Designing a minibinder for a Mycena post-SET domain protein

The target is a post-SET domain-containing protein from the fungus Mycena, and the sequence shown may be just one domain of it.

Target sequence: MIQSYSPSHADFIVEFHGEFSSFLKTRKSFIQGETLTVLRNLTIRSPKAYSTVQCGRGVEDNAELNSDFLYVNHSCEPNIAFDLSSTDPTEWHVRALKNIDAGSPVTFFYPSTEWEMDQAFECQCGTETCLGRIQGAKFLTTEQVNERGWVSPWILELMEERDA

Starting binder, 75 residues: DEVEFESEEDIVEYAREFLENGGLSGYESFVRFVEKRAKEKGDPELEEIARLLRYAQHKDIPRILLRLLEHLRSQ

In silico complex, binder last:
């Protein structure tokens, strides 16, 4: 029996480029500011995992995405934001930071949610403003983080405390 | 939180725990040790795996770890 891939969201598809590179692509266009999706079926957990996004500053504040949105790659010049800033988790969502054409990969700036990452990597996004090694916002200047289109309130708070 | 690596069994143990938990602290030390073992053995497959681990975004790491475990098992 051939096992087939079933997307978690009708408008998005995971694509693999070889065995060791994956990314999420949109089937629809979005305009700047438009919500791509509300994030549903999240599980709060500790410790963090490759499939989680921080939803606050505490060690317990990790949201397991439980969907294909875990495949969104990092970019130093992202086109979406994960916005988990509301005190009401039903409002947590992904929104466009700029116009996005159908068929495009979607990317977010990982340090916009992640203070310190367990799995740092050498970024190969190829953008003019690429930061090189990505380890979380802890290792970046406030200016470097603020120039990416969106920053979570716990990242702003932690950067302010670090710089005080 | 510090992880010490002395042998290939430590590599296998780390990789299995990572796969079970979806991530694990000490990743930089792990990658450095895999790089070290690749050089010591002159093992081009292990060298390529170390390179992939250095550049992979975290959601792609599990598949690389599976390749690593298979390679070590086959030796």
């Amino acid at each position: 029996m051939i096992q087939s891939y079933s997307p978690s969201h009708a408008d998005f598809i995971v694509e693999f480029h070889g065995e060791f590179s994956s990314f999420l692509k949109t089937r629809k266009s979005f305009i700047q500011g438009e919500t791509l999706t509300v994030l549903r079926n999240l599980t709060i957990r500790s410790p963090k995992a490759y499939s989680t996004v921080q939803c606050g500053r505490g060690v317990e504040d990790n949201a397991e995405l439980n969907s294909d949105f875990l495949y969104v790659n990092h970019s130093c010049e992202p086109n979406i934001a994960f916005d988990l800033s509301s005190t009401d988790p039903t409002e947590w969502h992904v929104r466009a930071l700029k116009n996005i054409d159908a068929g495009s990969p979607v990317t977010f700036f990982y340090p916009s949610t992640e203070w310190e990452m367990d799995q740092a990597f050498e970024c190969q996004c190829g953008t003019e403003t690429c930061l090189g090694r990505i380890q979380g916002a802890k290792f970046l200047t406030t200016e470097q983080v603020n120039e990416r289109g969106w920053v979570s309130p716990w990242i702003l708070e932690l950067m302010e405390e670090r710089d005080a | 939180d510090e992880v010490e690596f002395e042998s290939e069994e430590d590599i296998v143990e780390y990789a299995r725990e990572f796969l079970e938990n979806g991530g694990l602290s000490g990743y930089e030390s792990f990658v450095r040790f895999v790089e070290k073992r690749a050089k010591e053995k002159g093992d081009p497959e292990l060298e390529e795996i170390a390179r992939l681990l250095r550049y992979a975004q975290h959601k792609d790491i599990p598949r690389i770890l599976l390749r690593l475990l298979e390679h070590l098992r086959s030796q």

The site consists mostly of target loops, including F20–S21, Y50, N73–H74, M117–Q124 and R133, with helical residues L70, Y71 and Y110 and strand residues F16, S22 and R45 alongside. Every structure and every effect on binding described here comes from computation rather than experiment. Each round makes replacements in the baseline, the best binder so far, and they are carried forward only if the prediction improves.

1. Problem: Can L24→G + K59→H be regarded as beneficial for engaging the target? Solution: Yes, the pair is predicted to be beneficial. Binder loop position 24 hydrogen-bonds to target Q119 through its backbone, which glycine does as well as leucine. In the binder's fourth helix, H59 keeps lysine's packing against target Y71 and N73 and its hydrogen bond to N73, but gives up the bonds to S22. A compact polar ring may suit this spot, though the contacts show no obvious gain and neither replacement is tested alone. Both enter the baseline.

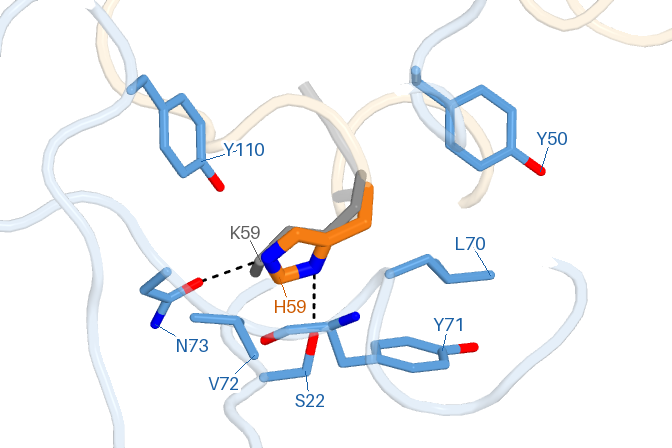
K59→H near target S22, Y71 and N73, with the old side chain gray, the new one orange and target residues blue. Dashes in these pictures mark polar contacts in a single prediction; the text follows the consensus of the predictions, so the two can differ.

2. Problem: Would H58→Q + H59→L strengthen the binder's grip? Solution: No, the modelled grip is far weaker. At the start of the fourth helix, H58 lies against target Y50, Y110, M117 and Q119 and bonds to the Q119 backbone. Glutamine reaches only Y110, where it forms a hydrogen bond. L59 rests against target Y50, L70 and Y71 but cannot hydrogen-bond to N73. Either loss could matter, and binder F18's new contact with target Y50 does not make up for them.

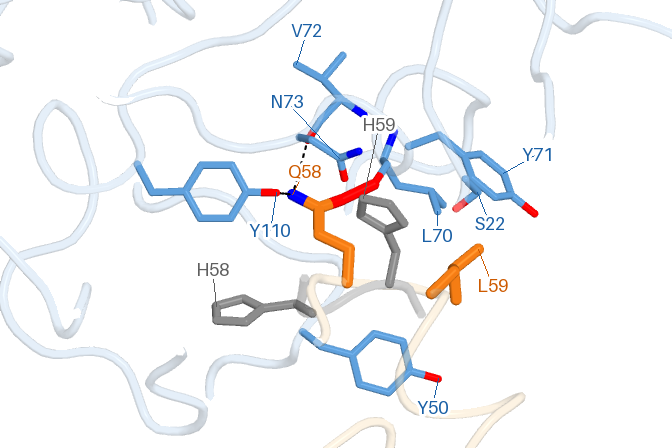
H58→Q + H59→L among target Y50, L70, Y71, N73 and Y110.

3. Problem: What is the predicted binding consequence of F18→W? Solution: Negligible. Phenylalanine in the binder's first helix leans on target Q119, and the larger tryptophan also reaches Y50. The extra aromatic contact brings no evident benefit, so F18 stays.

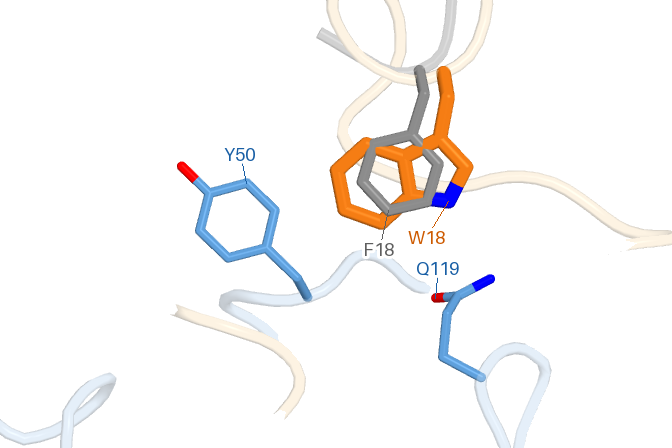
F18→W beside target Y50 and Q119.

4. Problem: True or false: compared with the baseline, A56→W + D60→F changes binding very little. Solution: False; predicted binding deteriorates sharply. Binder loop residue A56 only grazes target F121, whereas tryptophan lies on F20 and S21. In the fourth helix, D60 hydrogen-bonds to both the side chain and backbone of target S22, and phenylalanine offers only packing there. Binder R67 gains a salt bridge to target E19, but the binder loses contacts with R45, Y50 and Y110. Two bulky rings in place of a small residue and a polar anchor may shift its seating.

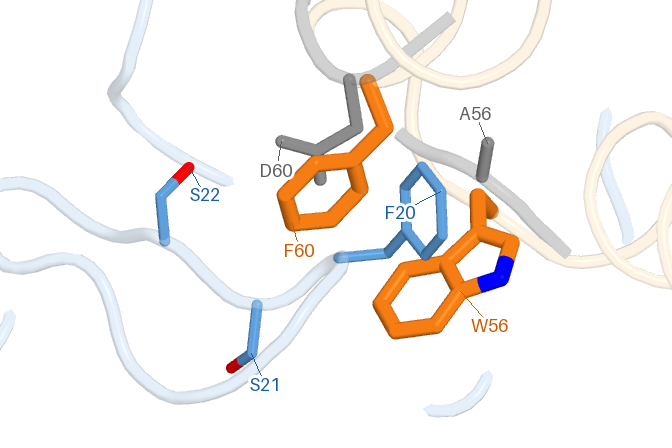
A56→W + D60→F next to target F20, S21 and S22.

5. Problem: Is Q57→Y beneficial for engaging the target? Solution: No, it is computed to be inconsequential. Q57, in the loop before the binder's fourth helix, sits against target N73, H74 and F121 and hydrogen-bonds to the H74 backbone and Y110. Tyrosine preserves all this except the Y110 bond, which becomes a packing contact. The trade appears even, and Q57 remains.

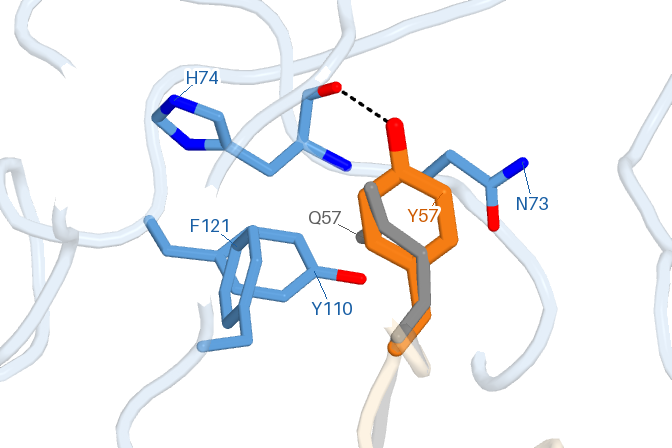
Q57→Y among target N73, H74, Y110 and F121.

6. Problem: Would Y27→R + L52→I tighten the hold on the target? Solution: No, the hold is expected to be much weaker. In the binder's second helix, arginine keeps tyrosine's contact with target Q119, adding F121 and a bond to the A120 backbone. In the third helix, isoleucine meets target F20 as leucine does. Elsewhere, binder R63 leaves target F20 while binder R67 pairs with target E19. These contacts do not explain so large a drop. Losing the ring or placing a beta-branched residue in a helix might disturb the binder's own packing.

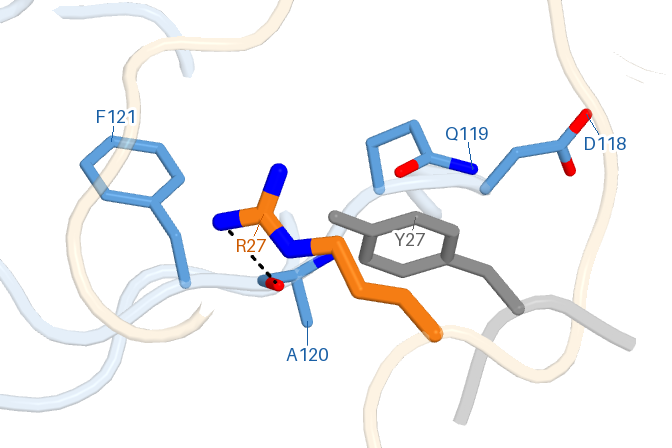
Y27→R beside target D118, Q119, A120 and F121.

7. Problem: Which verdict describes the modelled effect of I61→H + P62→F on binding? Solution: Decline, and a large one. Both positions lie early in the binder's fourth helix. Histidine still touches target Q119, but phenylalanine loses proline's seat on target Y50 and finds no lasting partner. The backbone bond from binder N21 to target R45 also disappears. Compact nonpolar residues may fit best here, though the two effects cannot be separated.

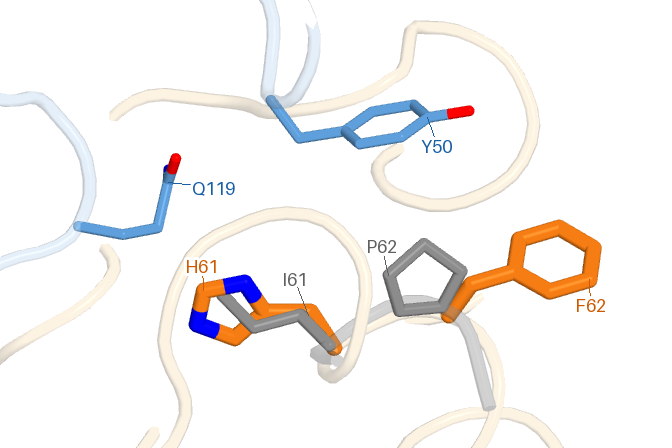
I61→H + P62→F near target Y50 and Q119.

8. Problem: True or false: Q57→R + D60→F leaves binding much as it is. Solution: False; the prediction is far worse. The complex is too uncertain to assign new contacts. The replaced residues supply hydrogen bonds to target H74, Y110 and S22, so two polar anchors change at once. D60→F also appears in round 4, which casts suspicion on it without isolating it.

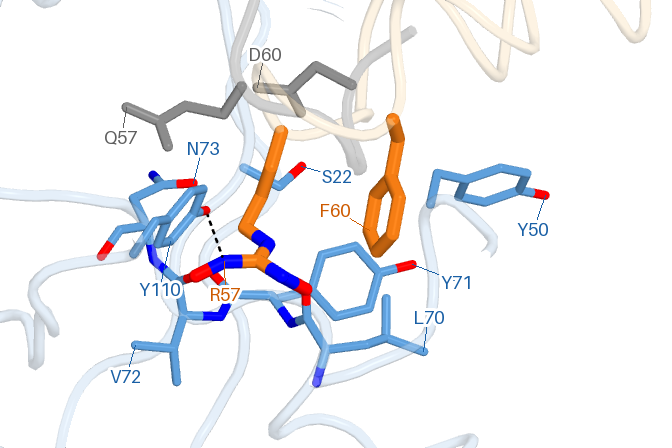
Q57→R + D60→F with target S22, Y50, Y71, N73 and Y110.

9. Problem: Can H58→M + H59→L be counted as beneficial? Solution: No, it is predicted to be strongly detrimental. Methionine touches target L70 and Y110 but loses H58's contacts with Y50, M117 and Q119. Leucine again trades the N73 hydrogen bond for nonpolar packing, and binder contacts with target R45, H74 and S21 fall away. L59 is shared with round 2, but both rounds also put a flexible chain at 58, so either change may be responsible.

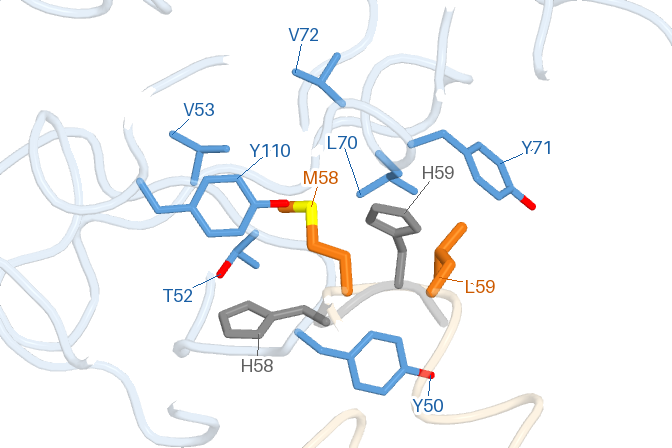
H58→M + H59→L among target Y50, L70, Y71 and Y110.

10. Problem: Would H58→P strengthen how the binder grips the target? Solution: Yes, it strengthens predicted binding. Proline keeps histidine's packing against target Y50, Y110 and Q119 and adds F121, while giving up M117 and the bond to the Q119 backbone. That bond is evidently dispensable. Proline suits the first turn of a helix, and its rigid ring probably nests well among the three aromatics, whereas glutamine and methionine in the paired variants touch only Y110 of the three. P58 joins the baseline.

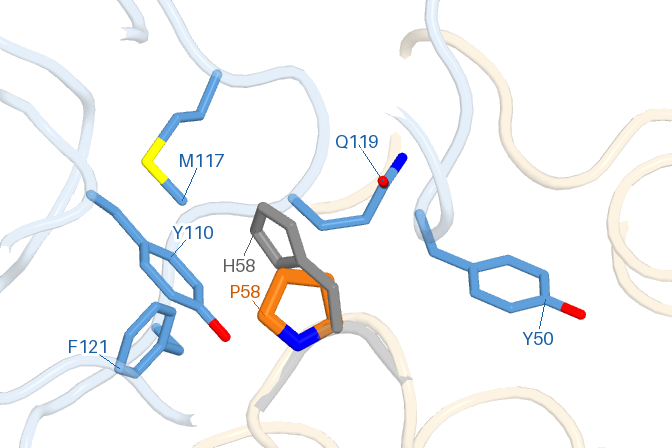
H58→P among target Y50, Y110, M117, Q119 and F121.

11. Problem: What does H59→R do to computed binding? Solution: Decline. In the present baseline, H59 hydrogen-bonds to target S22, N73 and the Y71 backbone, and packs against S22, L70 and Y71. Arginine keeps the L70 and Y71 packing but bonds only to the L70 backbone. Like leucine, it misses N73, which histidine and the original lysine both reach. This suggests that the position needs a suitably placed polar group, and H59 stays.

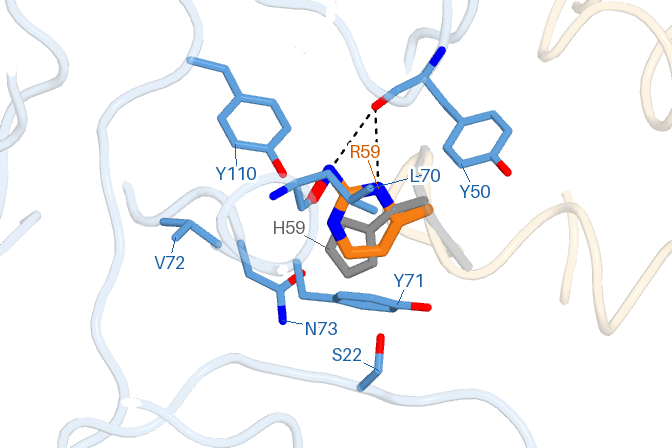
H59→R near target S22, L70, Y71 and N73.

12. Problem: True or false: relative to the baseline, Y55→L + R63→A changes binding very little. Solution: True, according to the prediction. In the binder's third helix, leucine retains tyrosine's contact with target Q124 but not E122. In the fourth, alanine still touches target F20 but loses arginine's contact with F16 and its bonds to S22 and the E19 backbone. These interactions seem to contribute little, though the pair earns no place in the baseline.

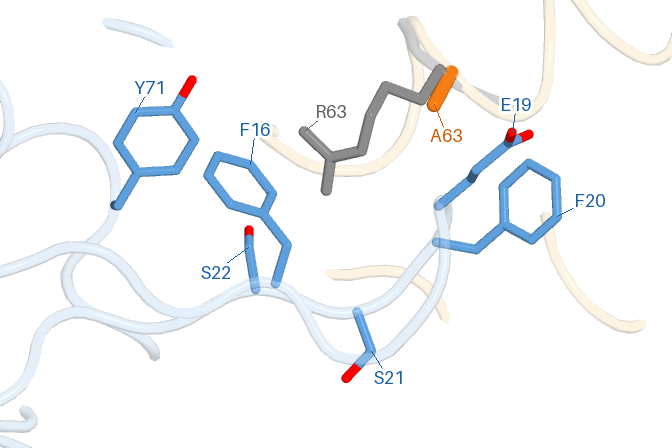
R63→A facing target F16, E19, F20 and S22.

13. Problem: Does I64→L benefit engagement of the target? Solution: No, its expected effect is inconsequential. Both isomers rest on target F20 from the binder's fourth helix, so the branching pattern seems unimportant here. Binder H59 loses its bond to the target Y71 backbone without apparent cost.

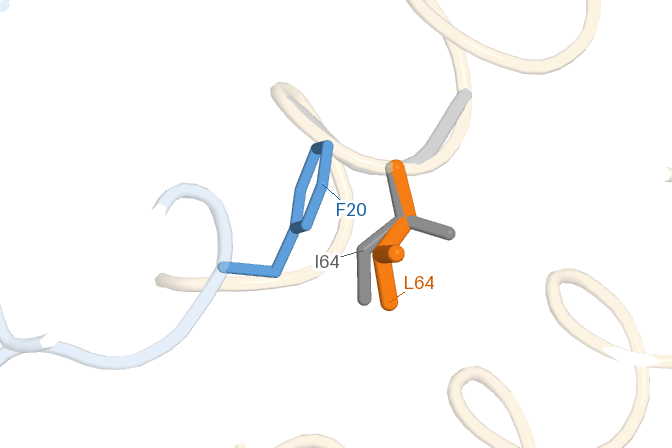
I64→L against target F20.

14. Problem: Would R63→F + R67→E firm up the grip? Solution: No, modelled binding stays roughly where it is. Phenylalanine covers target F16 and F20 without arginine's hydrogen bonds. One helical turn along, glutamate touches target F20 as R67 does. This patch appears to accept quite different side chains and to need neither positive charge.

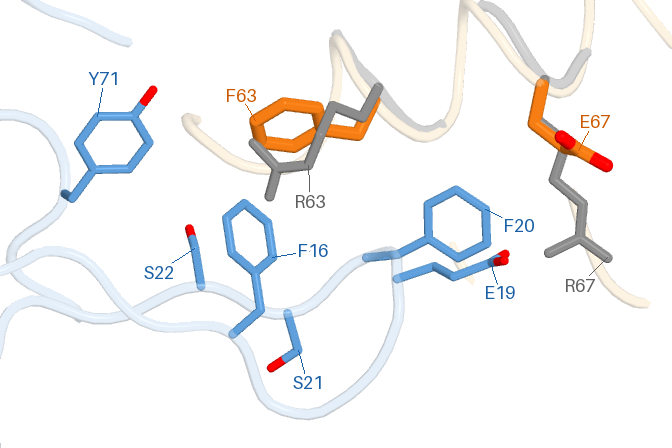
R63→F + R67→E near target F16, E19 and F20.

15. Problem: Give a verdict on the predicted change in binding with F18→W + E20→R. Solution: Negligible. Tryptophan again adds target Y50 to its Q119 contact, as in round 3. Binder position 20, also in the first helix, has no persistent target contact with either charge, which probably explains why the reversal goes unnoticed.

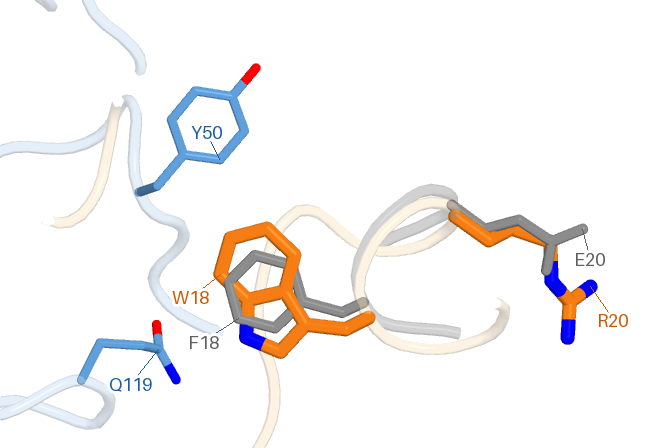
F18→W + E20→R with target Y50 and Q119.

16. Problem: True or false: L52→Q makes little difference to binding. Solution: True, as computed. Glutamine lies against target F20 as leucine does, so this third-helix position need not be strictly nonpolar. Binder R63 leaves target F20 here too, suggesting that this loss alone does not account for round 6.

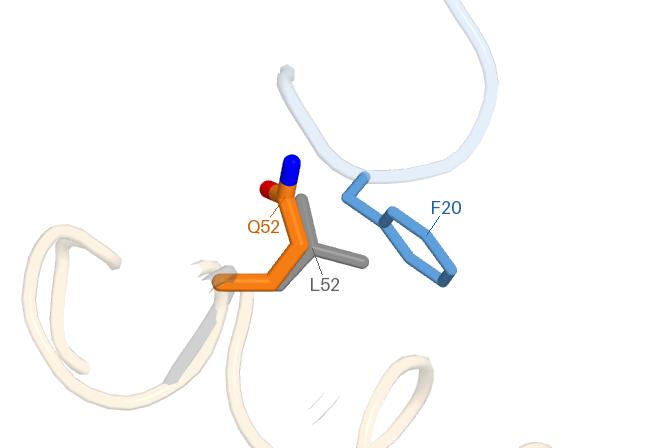
L52→Q against target F20.

17. Problem: Can E28→D + R67→E be considered beneficial? Solution: No, the pair is predicted to be inconsequential. The shorter aspartate in the binder's second helix keeps the salt bridge to target R133. E67 still touches target F20 and now lies near the like-charged E19, with no evident net penalty.

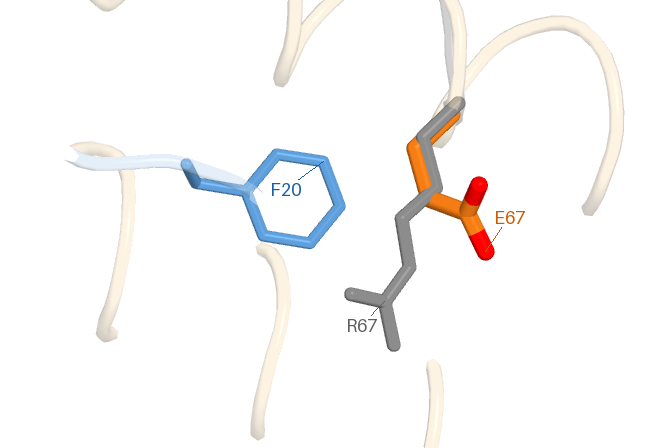
R67→E beside target F20.

18. Problem: Would R54→F + A56→F strengthen the hold on the target? Solution: No, expected binding stays about level. At the end of the binder's third helix, F54 keeps the backbone bond and packing with target E122, and replaces a like-charge approach to R133 with packing and a backbone hydrogen bond. F56 reaches target F20 and S21. These gains may be offset as binder P58 loses target Y110 and binder H59 loses target L70 and the Y71 backbone bond. Tolerance of a ring at 56 adds to the suspicion of D60→F in round 4.

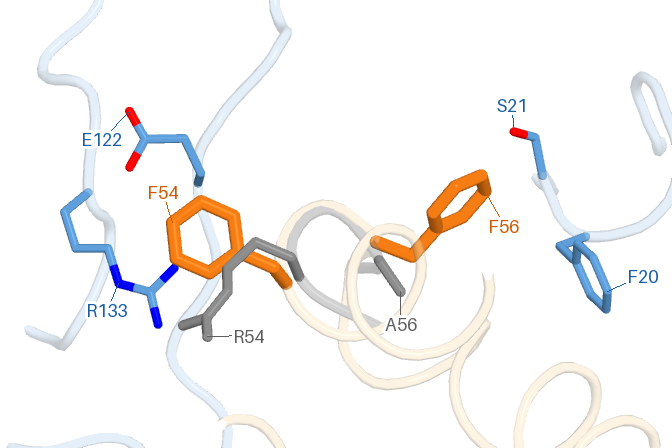
R54→F + A56→F with target F20, S21, E122 and R133.

The best design overall comes from round 10 and carries L24→G + H58→P + K59→H. Its interface is modelled with confidence, and it is predicted to bind far better than the starting binder.

Final binder: DEVEFESEEDIVEYAREFLENGGGSGYESFVRFVEKRAKEKGDPELEEIARLLRYAQPHDIPRILLRLLEHLRSQ

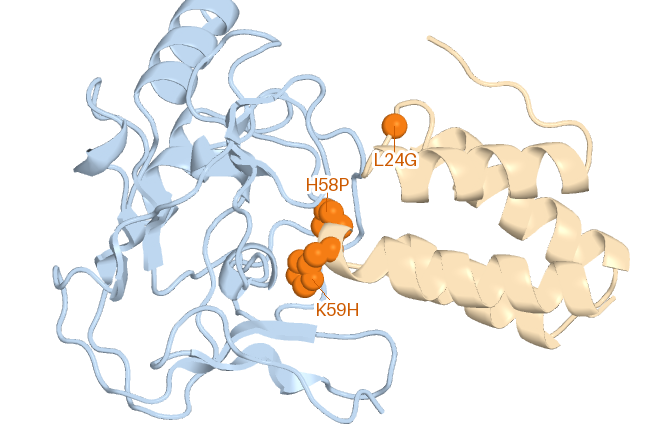
The final complex, with the target pale blue, the binder pale orange and side chains that differ from the start as orange spheres.

The predictions favor an interface centered on binder positions 57–62. They favor proline at 58, among target Y50, Y110 and F121, and histidine at 59, within hydrogen-bonding reach of target N73 and S22. Position 57 accepts glutamine or tyrosine, both of which bond to the target H74 backbone. Evidence from paired replacements supports keeping aspartate at 60 for target S22, isoleucine at 61 and tyrosine at 27 against target Q119, and proline at 62 on target Y50. Backbone bonds from binder positions 21, 22, 24 and 54, and an acid at 28 facing target R133, complete the modelled interface.

Binder positions 52, 63, 64 and 67, around target F20, tolerate the alternatives in rounds 12–17, and added aromatic bulk at 18, 54 and 56 brings no predicted gain. The predictions argue against arginine at 59 and, less directly, against leucine at 59, flexible chains at 58, phenylalanine at 60 or 62, and the pairing Y27→R + L52→I.